Mutations in a nanobody designed against a Streptomyces DUF3828 domain-containing protein

The starting design was a 118-residue nanobody (VHH), modelled with all three of its CDR loops against a DUF3828 domain-containing protein from Streptomyces. Every structure and binding effect described here was computed, not measured. Residues are numbered sequentially along each chain, without an antibody numbering scheme.

Starting design: EVQLVESGGGLVQPGGSLTLSCAASGSTFSDYYYAWYRQAPGKKRELVAGINNRGYTRYMDSVKGRFTISRDNAKNSVYLQMNSLRAEDTAVYYCAAAFLNSGDMDYWGQGTLVTVSS

Target: MAAGLVLAVGLGVSTQVSAQASVHAPAKASTAAPQSVSGTSGQAVTRVADFYGAYVDAKGDYTDPDVTLATALRKHYLTPDFAKRLAAWEKKNGADGVLRAQNVPARWTVTDNGAAGNGHEVIVTLTFGSGETTQKTKLFVLVERYNHIVDIETTSAR

A model of the two together, with the target as the first chain:
Amino acid sequence: MAAGLVLAVGLGVSTQVSAQASVHAPAKASTAAPQSVSGTSGQAVTRVADFYGAYVDAKGDYTDPDVTLATALRKHYLTPDFAKRLAAWEKKNGADGVLRAQNVPARWTVTDNGAAGNGHEVIVTLTFGSGETTQKTKLFVLVERYNHIVDIETTSAR
Amino acid sequence: EVQLVESGGGLVQPGGSLTLSCAASGSTFSDYYYAWYRQAPGKKRELVAGINNRGYTRYMDSVKGRFTISRDNAKNSVYLQMNSLRAEDTAVYYCAAAFLNSGDMDYWGQGTLVTVSS
């Protein structure tokens, strides 16, 4: 899968001022290949990466205090039944159910985890923090018919 | 370990304004979610406002439009601007911080009292 550079797309804008220039950045003119990101339309891992990449970006946009883009992304990517269950979970737990956190992660990585039930399971690894202390969490995202997300849990369905 | 120290509480008349401050130390300030909670006598502690590491804010319904949470990463400080204060806003206000915030806050301040009374 070609999505190994999602960090560069989502966070390169916000962190490139400090992180890319700070430690062991090339001091000399670089001959490194340009960064690229690619995906294959229709694959569950690509679908989940598109969602989480856009969602994380939308949730950090302080110029959109009504979170209109994040709301639209939920409508587009989540089944209505799951969106309803997610809202109930969020009311009970006081946190964003897509991220299972109040904070916006600094990084996210999406990994295929094979077939599960009538669909496909994808692991989303979220990294919180940017300094010497970071923490990772894993979410297990179930994708079914029409490449819609039907569940997000902290344990595998497999 | 994070330490949180609130200040700015006091006595204020209905309709008045007050600014609460929360000074944070002991960790990387910019990575944390911060929130203000309050607890009135005989009531459970309730979320008032929260602000995440990217500046996105949340408010309880009864304070929307009257209270504003903000953060200053350069000063390691969180603020709660309270306008149009009402007697029902009387409570001890607590600053809280969480790294992941998957339900519970990790650190709490000692609280600052706000009394709204004529």
């Amino acid at each position: 899968m070609a999505a190994g550079l999602v960090l560069a797309v989502g966070l390169g804008v916000s962190t490139q001022v400090s992180a890319q220039a700070s430690v062991h950045a090339p001091a000399k003119a670089s001959t490194a290949a340009p960064q690229s990101v690619s995906g294959t339309s229709g694959q569950a891992v690509t679908r989940v990466a598109d969602f989480y990449g856009a969602y994380v970006d939308a949730k950090g946009d302080y110029t959109d205090p009504d979170v209109t883009l994040a709301t639209a992304l939920r409508k587009h990517y989540l089944t209505p039944d799951f969106a309803k269950r997610l809202a109930a979970w969020e009311k009970k737990n006081g946190a964003d159910g897509v991220l299972r956190a109040q904070n916006v992660p600094a990084r996210w990585t999406v990994t295929d985890n094979g077939a599960a039930g009538n669909g496909h399971e994808v692991i989303v690894t979220l990294t919180f923090g940017s300094g010497e202390t970071t923490q990772k969490t894993k979410l297990f995202v179930l994708v079914e018919r029409y490449n819609h997300i039907v569940d997000i849990e902290t344990t595998s369905a497999r | 370990e994070v330490q949180l120290v609130e200040s700015g509480g006091g006595l204020v008349q209905p309709g008045g304004s007050l600014t609460l401050s929360c000074a944070a130390s002991g960790s990387t300030f910019s990575d944390y979610y911060y929130a203000w909670y309050r607890q009135a006598p005989g009531k459970k502690r309730e979320l008032v406002a929260g602000i995440n590491n990217r500046g996105y804010t949340r408010y309880m319904d009864s304070v929307k439009g009257r209270f504003t949470i903000s953060r200053d990463n350069a000063k390691n400080s969180v603020y709660l601007q309270m306008n149009s204060l009402r007697a029902e806003d009387t409570a001890v206000y607590y600053c809280a911080a969480a790294f992941l915030n998957s339900g519970d806050m990790d650190y709490w301040g000692q609280g600052t009292l706000v009394t709204v009374s004529s």

The binder sat mainly across two stretches of the target, Gln102 to Val104 and Phe128 to Thr137. In CDR1, Asp31 bridged the two and Tyr33 lay against target Gln102. In CDR2, Asn52 and Asn53 hydrogen-bonded to the first stretch, while Arg54 touched target Gly60 and Val104 and Tyr56 reached target Val67. In CDR3, Phe99 and Leu100 covered target Phe128 and Gln135, and Asn101 met target Gln102. Each candidate was made from the best design up to that point, called the working design, and compared with it.

The first candidate carried p.Asp106Glu, lengthening a CDR3 side chain that had no steady contact with the target. With it in place, the binder appeared to match the working design in predicted binding, and the mutation was not kept. The candidate could not be placed with confidence, but little effect would be expected from exchanging two acids outside the interface.

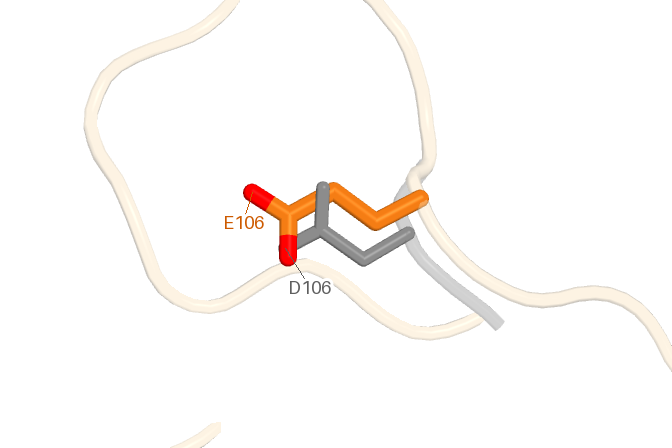
Close-up of p.Asp106Glu, with the old side chain gray and the new one orange; target residues, otherwise blue, are too distant to be drawn. Dashes in these pictures mark polar contacts in a single prediction; the text counts only contacts that most of the models share.

The mutation p.Asn52Tyr put a large ring where a small CDR2 amide had hydrogen-bonded to the backbone of target Gln102. Predicted affinity for the target worsened, and Asn52 stayed. No reliable bound structure emerged, though tyrosine may have been too long to preserve that bond.

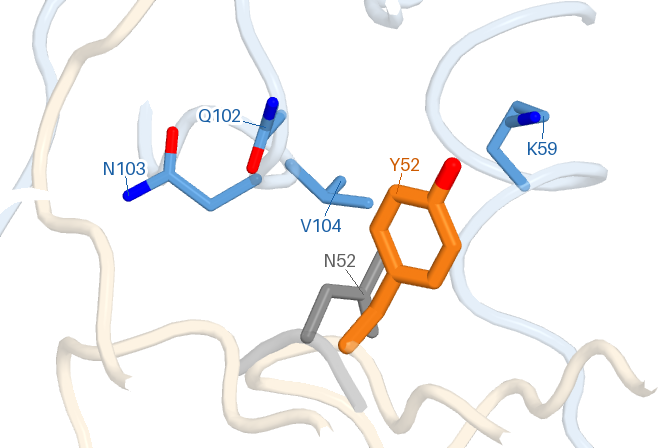
The site of p.Asn52Tyr, with target Lys59, Gln102, Asn103 and Val104.

Also in CDR2, p.Arg54Phe replaced the arginine resting against target Gly60 and Val104. Introducing it lowered the binder's predicted affinity, so it was dropped. Its contacts were uncertain, but a rigid, nonpolar ring may have been a poor substitute for a flexible, charged chain at this spot.

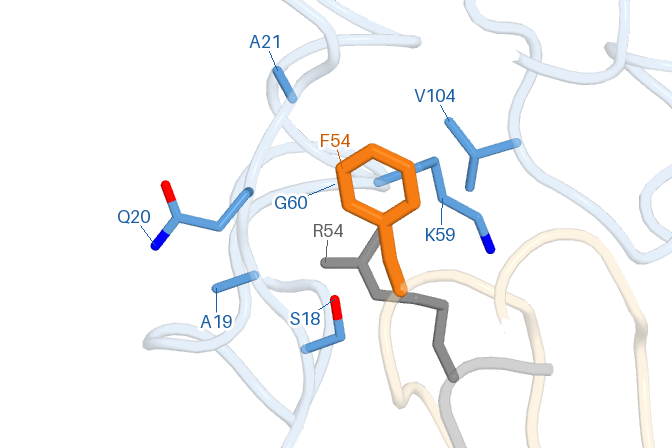
The site of p.Arg54Phe, with target Lys59, Gly60, Val104 and Ser18 to Ala21.

In CDR1, p.Asp31Gln changed a residue that touched target Gly129, hydrogen-bonded through its backbone to target Asn103, and bonded to both the backbone and side chain of target Ser130. The modelled interface was plausibly as stable as before, and the working design stood. The glutamine's contacts could not be assigned, but the result suggested that a negative charge was not essential here.

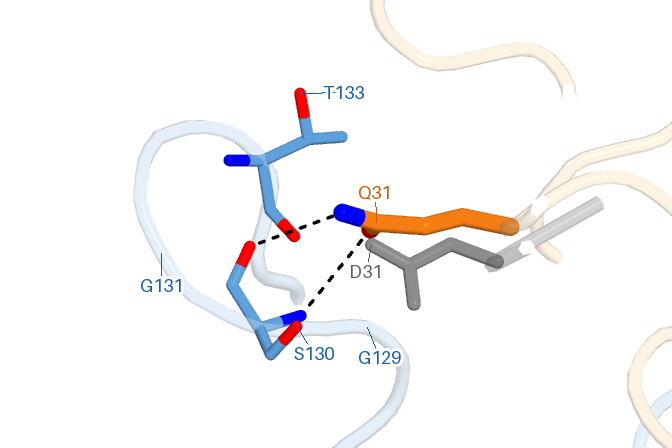
The mutation p.Asp31Gln beside target Gly129, Ser130, Gly131 and Thr133.

At the same position, p.Asp31Glu kept the charge facing target Ser130 and added a methylene group. The binder was predicted to bind about as well as the working design, which retained aspartate. The geometry was unresolved, although this target loop seemed to tolerate a longer polar neighbor.

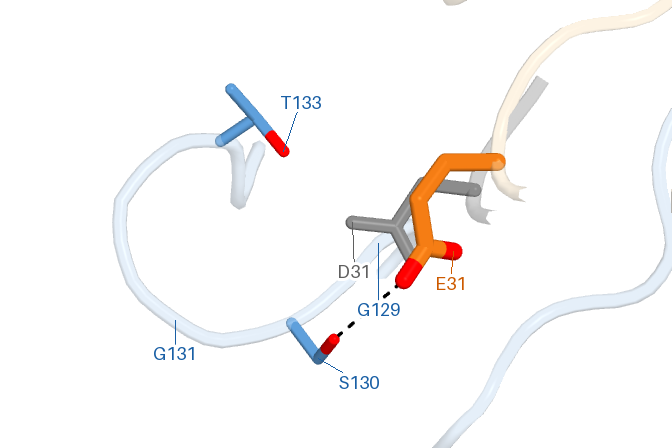
The mutation p.Asp31Glu beside target Gly129, Ser130, Gly131 and Thr133.

The next candidate, p.Tyr33Asp, traded the CDR1 ring lying against target Gln102 for a short acid. Computed affinity worsened, and the mutation was discarded. There was no dependable placement to inspect, but losing a broad surface against the glutamine was a reasonable explanation.

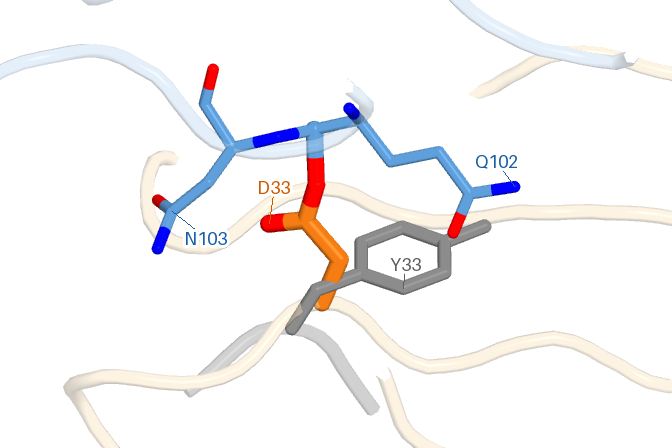
Close-up of p.Tyr33Asp with target Gln102 and Asn103.

With p.Asp31Asn, the residue bonded to target Asn103 and Ser130 lost its charge while keeping nearly the same shape. This left predicted affinity about where it was, and it was not carried forward. Asn31 reproduced the aspartate's contacts and added a hydrogen bond to the backbone of target Thr133. The added bond brought no evident benefit, perhaps because it only replaced one to water.

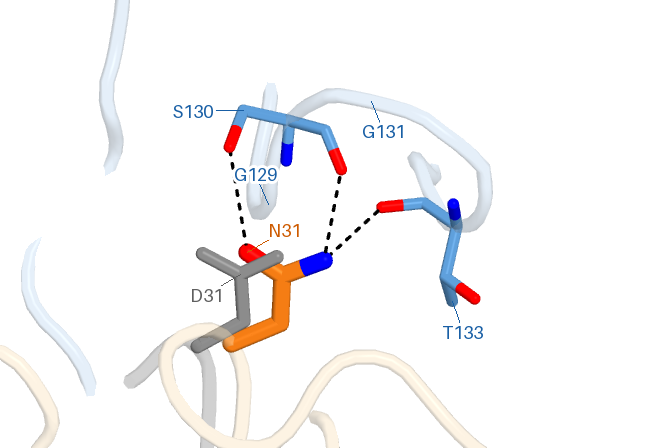
Close-up of p.Asp31Asn with target Gly129, Ser130, Gly131 and Thr133.

The pair p.Asn52His+p.Phe99Tyr altered two loops. Binder Asn52 had bonded to the backbone of target Gln102, while Phe99 had bonded through its backbone to target Asn103 and lain across target Phe128, Gly129 and Thr133 to Gln135. The modelled interface was plausibly less stable, and neither mutation was kept. The new side chains could not be located reliably. Either the histidine ring or the added hydroxyl could have fitted poorly, and their effects could not be separated.

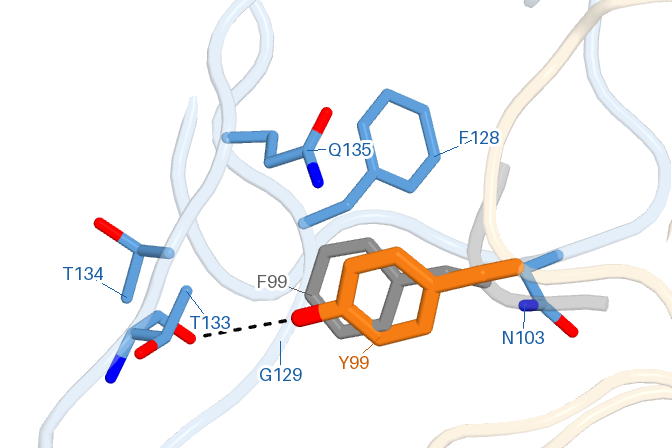
The p.Phe99Tyr site, with target Asn103, Phe128, Gly129 and Thr133 to Gln135.

The mutation p.Tyr33Thr put a small, branched alcohol in place of the ring against target Gln102. The binder appeared to underperform the working design in predicted binding, so Tyr33 remained. The new contacts were unclear, but the threonine and aspartate results together suggested that short polar side chains could not replace the ring's reach and surface.

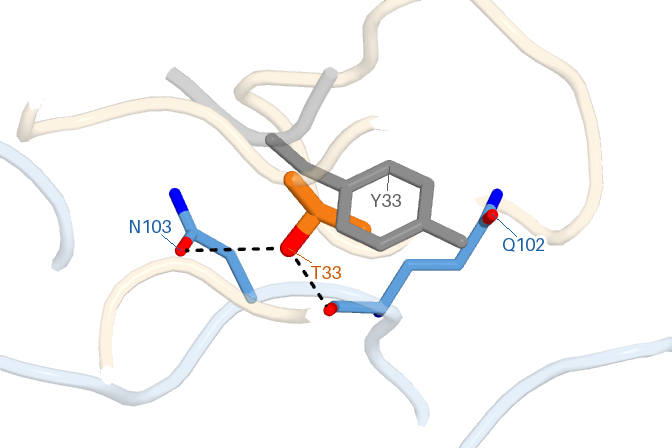
The site of p.Tyr33Thr, with target Gln102 and Asn103.

In p.Asn53Gly+p.Leu100Phe, one side chain was removed and another enlarged. Binder Asn53 had hydrogen-bonded to target Asn103 and the backbone of Val104, and binder Leu100 had touched target Phe128, Gln135 and Thr137. Predicted affinity worsened, and the pair was set aside without a trustworthy bound structure. Loss of the asparagine's side-chain bond, crowding by the phenylalanine, or both could have been responsible.

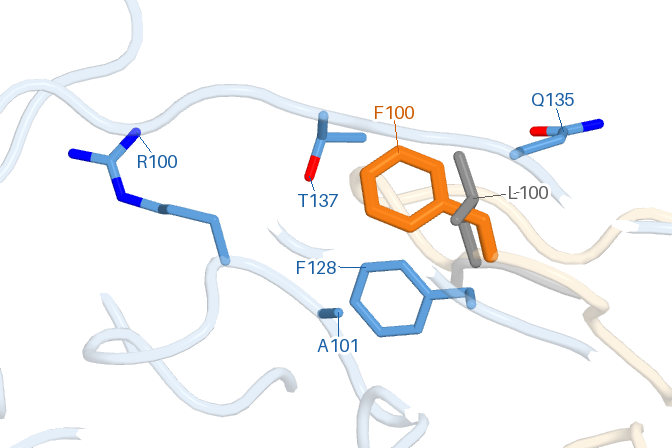
The p.Leu100Phe site, with target Arg100, Ala101, Phe128, Gln135 and Thr137.

The mutation p.Asn52Arg placed a long, positive side chain where the amide had met the backbone of target Gln102. Introducing it lowered computed affinity, and it was not retained. The arginine's position was uncertain. As with tyrosine, and possibly histidine, the space may have been too tight for a larger residue.

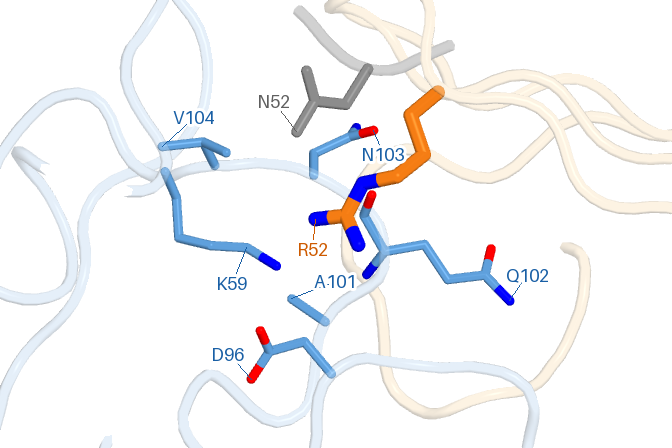
Close-up of p.Asn52Arg with target Lys59, Asp96 and Ala101 to Val104.

In CDR3, p.Asn101Lys replaced the amide touching target Gln102 with a flexible amine. The modelled interface was plausibly as stable as before, leaving the working design unchanged. No contacts could be confidently given to the lysine, but the result hinted that the asparagine side chain contributed little.

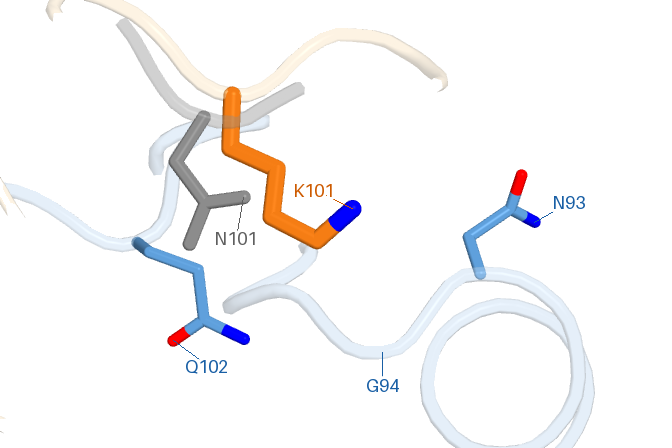
The mutation p.Asn101Lys near target Asn93, Gly94 and Gln102.

The candidate p.Asn101Gly removed that same side chain from beside target Gln102. With it in place, the binder was predicted to outbind the working design, and it took over that role. The backbones of binder Gly101 and Leu100 both gained hydrogen bonds to the backbone of target Gln102. Glycine's small size and conformational freedom probably let the two main chains approach and pair.

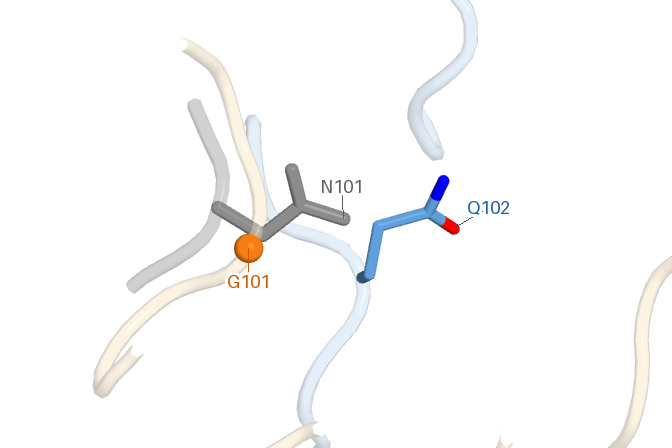
Close-up of p.Asn101Gly with target Gln102.

On that background, p.Leu100Ala shortened a residue that touched target Phe128 and Gln135 and paired with the backbone of target Gln102 and Asn103. Predicted affinity improved, and the mutation joined the working design. Ala100 kept the pairing and the Phe128 contact, and its backbone now bonded to target Gln135. Binder Tyr33 also gained contact with target Asn103. A compact residue may have let the loop settle more closely, which was consistent with the earlier decline of the pair containing phenylalanine here.

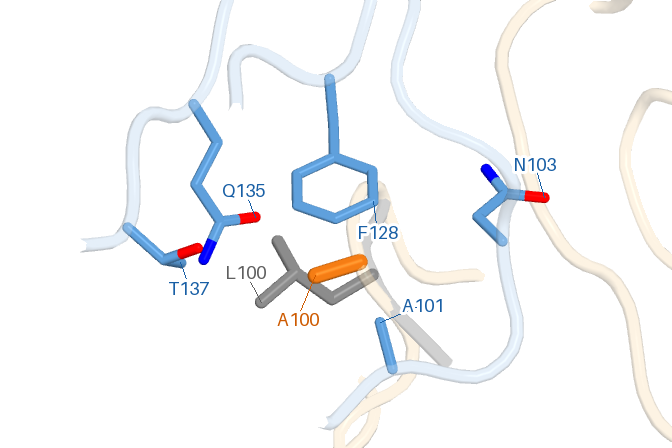
The site of p.Leu100Ala, with target Ala101, Asn103, Phe128, Gln135 and Thr137.

Further along CDR3, p.Ser102Val changed a serine that only grazed target Arg100, Ala101 and Gln102. Introducing it kept predicted affinity about level, and the serine stayed. Val102 rested against target Arg100 and Ala101, but binder Gly101 lost its backbone bond to target Gln102. The gain and the loss may have offset each other.

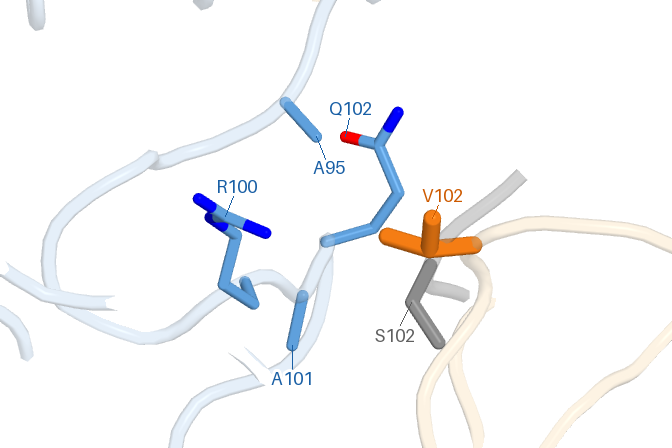
The mutation p.Ser102Val beside target Ala95, Arg100, Ala101 and Gln102.

The pair p.Phe99Gly+p.Ala100Pro set a flexible residue beside a rigid one. Binder Phe99 had contacted target Asn103, Phe128, Gly129, Thr133 and Gln135, while Ala100 had touched target Phe128 and bonded to target Gln102, Asn103 and Gln135. The modelled interface was plausibly more stable, and both mutations were carried forward.

Gly99 made only glancing contact, whereas Pro100 lay against target Phe128, Gly129 and Gln135 and bonded through its backbone to target Asn103. Binder Thr28 gained contact with target Thr133, binder Asp31 bonded to that threonine, and binder Arg54 bonded to the backbone of target Pro105. Binder residues 52, 100 and 101 lost their bonds to the backbone of target Gln102, and Tyr33 lost contact with target Asn103. The binder seemed to have reseated, with proline, which has no backbone NH to donate, covering part of the surface vacated by phenylalanine. Neither mutation could be credited alone.

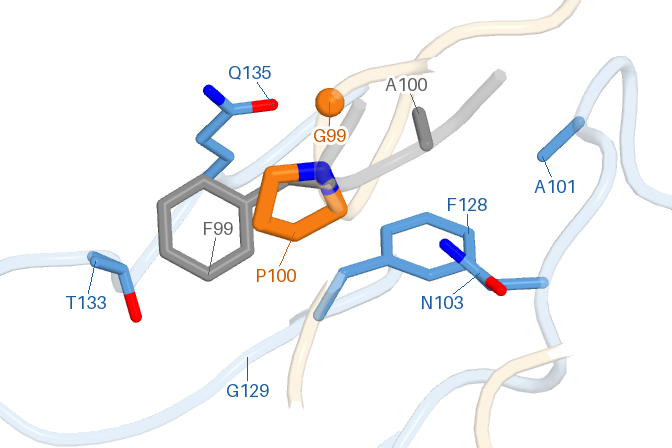
Close-up of p.Phe99Gly+p.Ala100Pro with target Ala101, Asn103, Phe128, Gly129, Thr133 and Gln135.

The mutation p.Gly101His added a ring to a residue whose backbone now bonded to target Gln135. The binder appeared to underperform the working design in predicted binding, so glycine was retained. His101 touched target Phe128, Gln135 and Thr137, but binder Pro100 lost contact with target Gly129 and Gln135. The histidine probably made its contacts at the cost of displacing its neighbor.

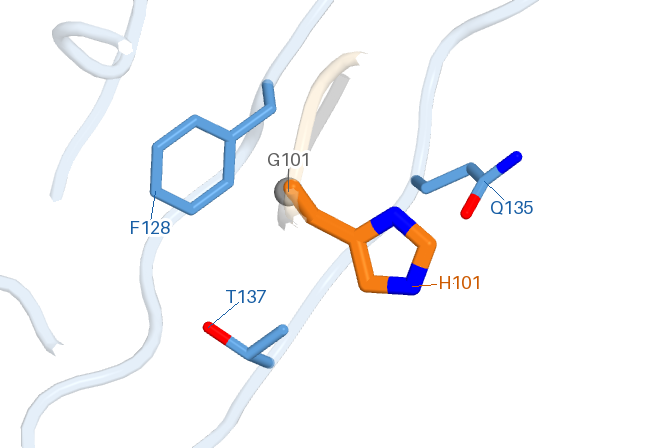
The site of p.Gly101His, with target Phe128, Gln135 and Thr137.

The best design overall differed from the start by p.Phe99Gly+p.Leu100Pro+p.Asn101Gly. It was predicted to bind far better than the starting design, and its interface was modelled with moderate confidence.

Final design: EVQLVESGGGLVQPGGSLTLSCAASGSTFSDYYYAWYRQAPGKKRELVAGINNRGYTRYMDSVKGRFTISRDNAKNSVYLQMNSLRAEDTAVYYCAAAGPGSGDMDYWGQGTLVTVSS

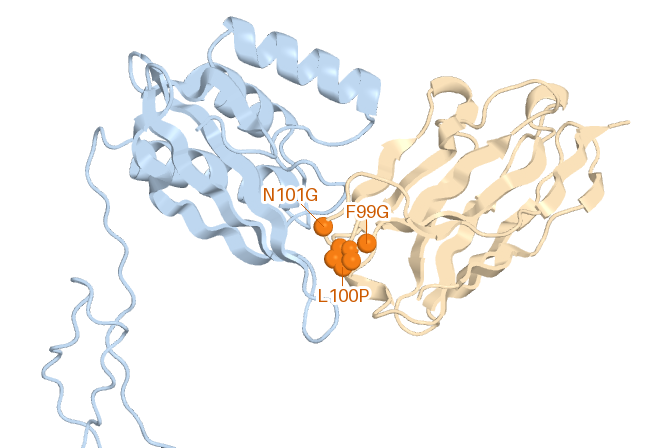
The whole final complex, with the target pale blue, the binder pale orange and the side chains that differ from the start as orange spheres.

Against this target, the predictions favored a compact CDR3 whose backbone could reach target Gln102, Asn103 and Gln135. Glycine, proline and glycine at binder positions 99 to 101 served best, with the proline against target Phe128. In that arrangement, binder Ala98 and Met105 flanked target Gln102, and the backbones of binder Ser102 and Gly103 hydrogen-bonded to it.

Outside CDR3, the predictions favored keeping the ring of Tyr33 against target Gln102, the small amide of Asn52 even though its original bond was eventually lost, and the long, polar Arg54 beside target Gly60, Val104 and Pro105. Binder Asn53 bonded to target Asn103 and Val104 but was never changed alone, while position 31 accepted either an acid or an amide near target Ser130. The changes to avoid, by these predictions, were short polar residues at binder position 33, bulky ones at 52, phenylalanine at 54, histidine at 101 beside the proline, and probably large side chains at 100.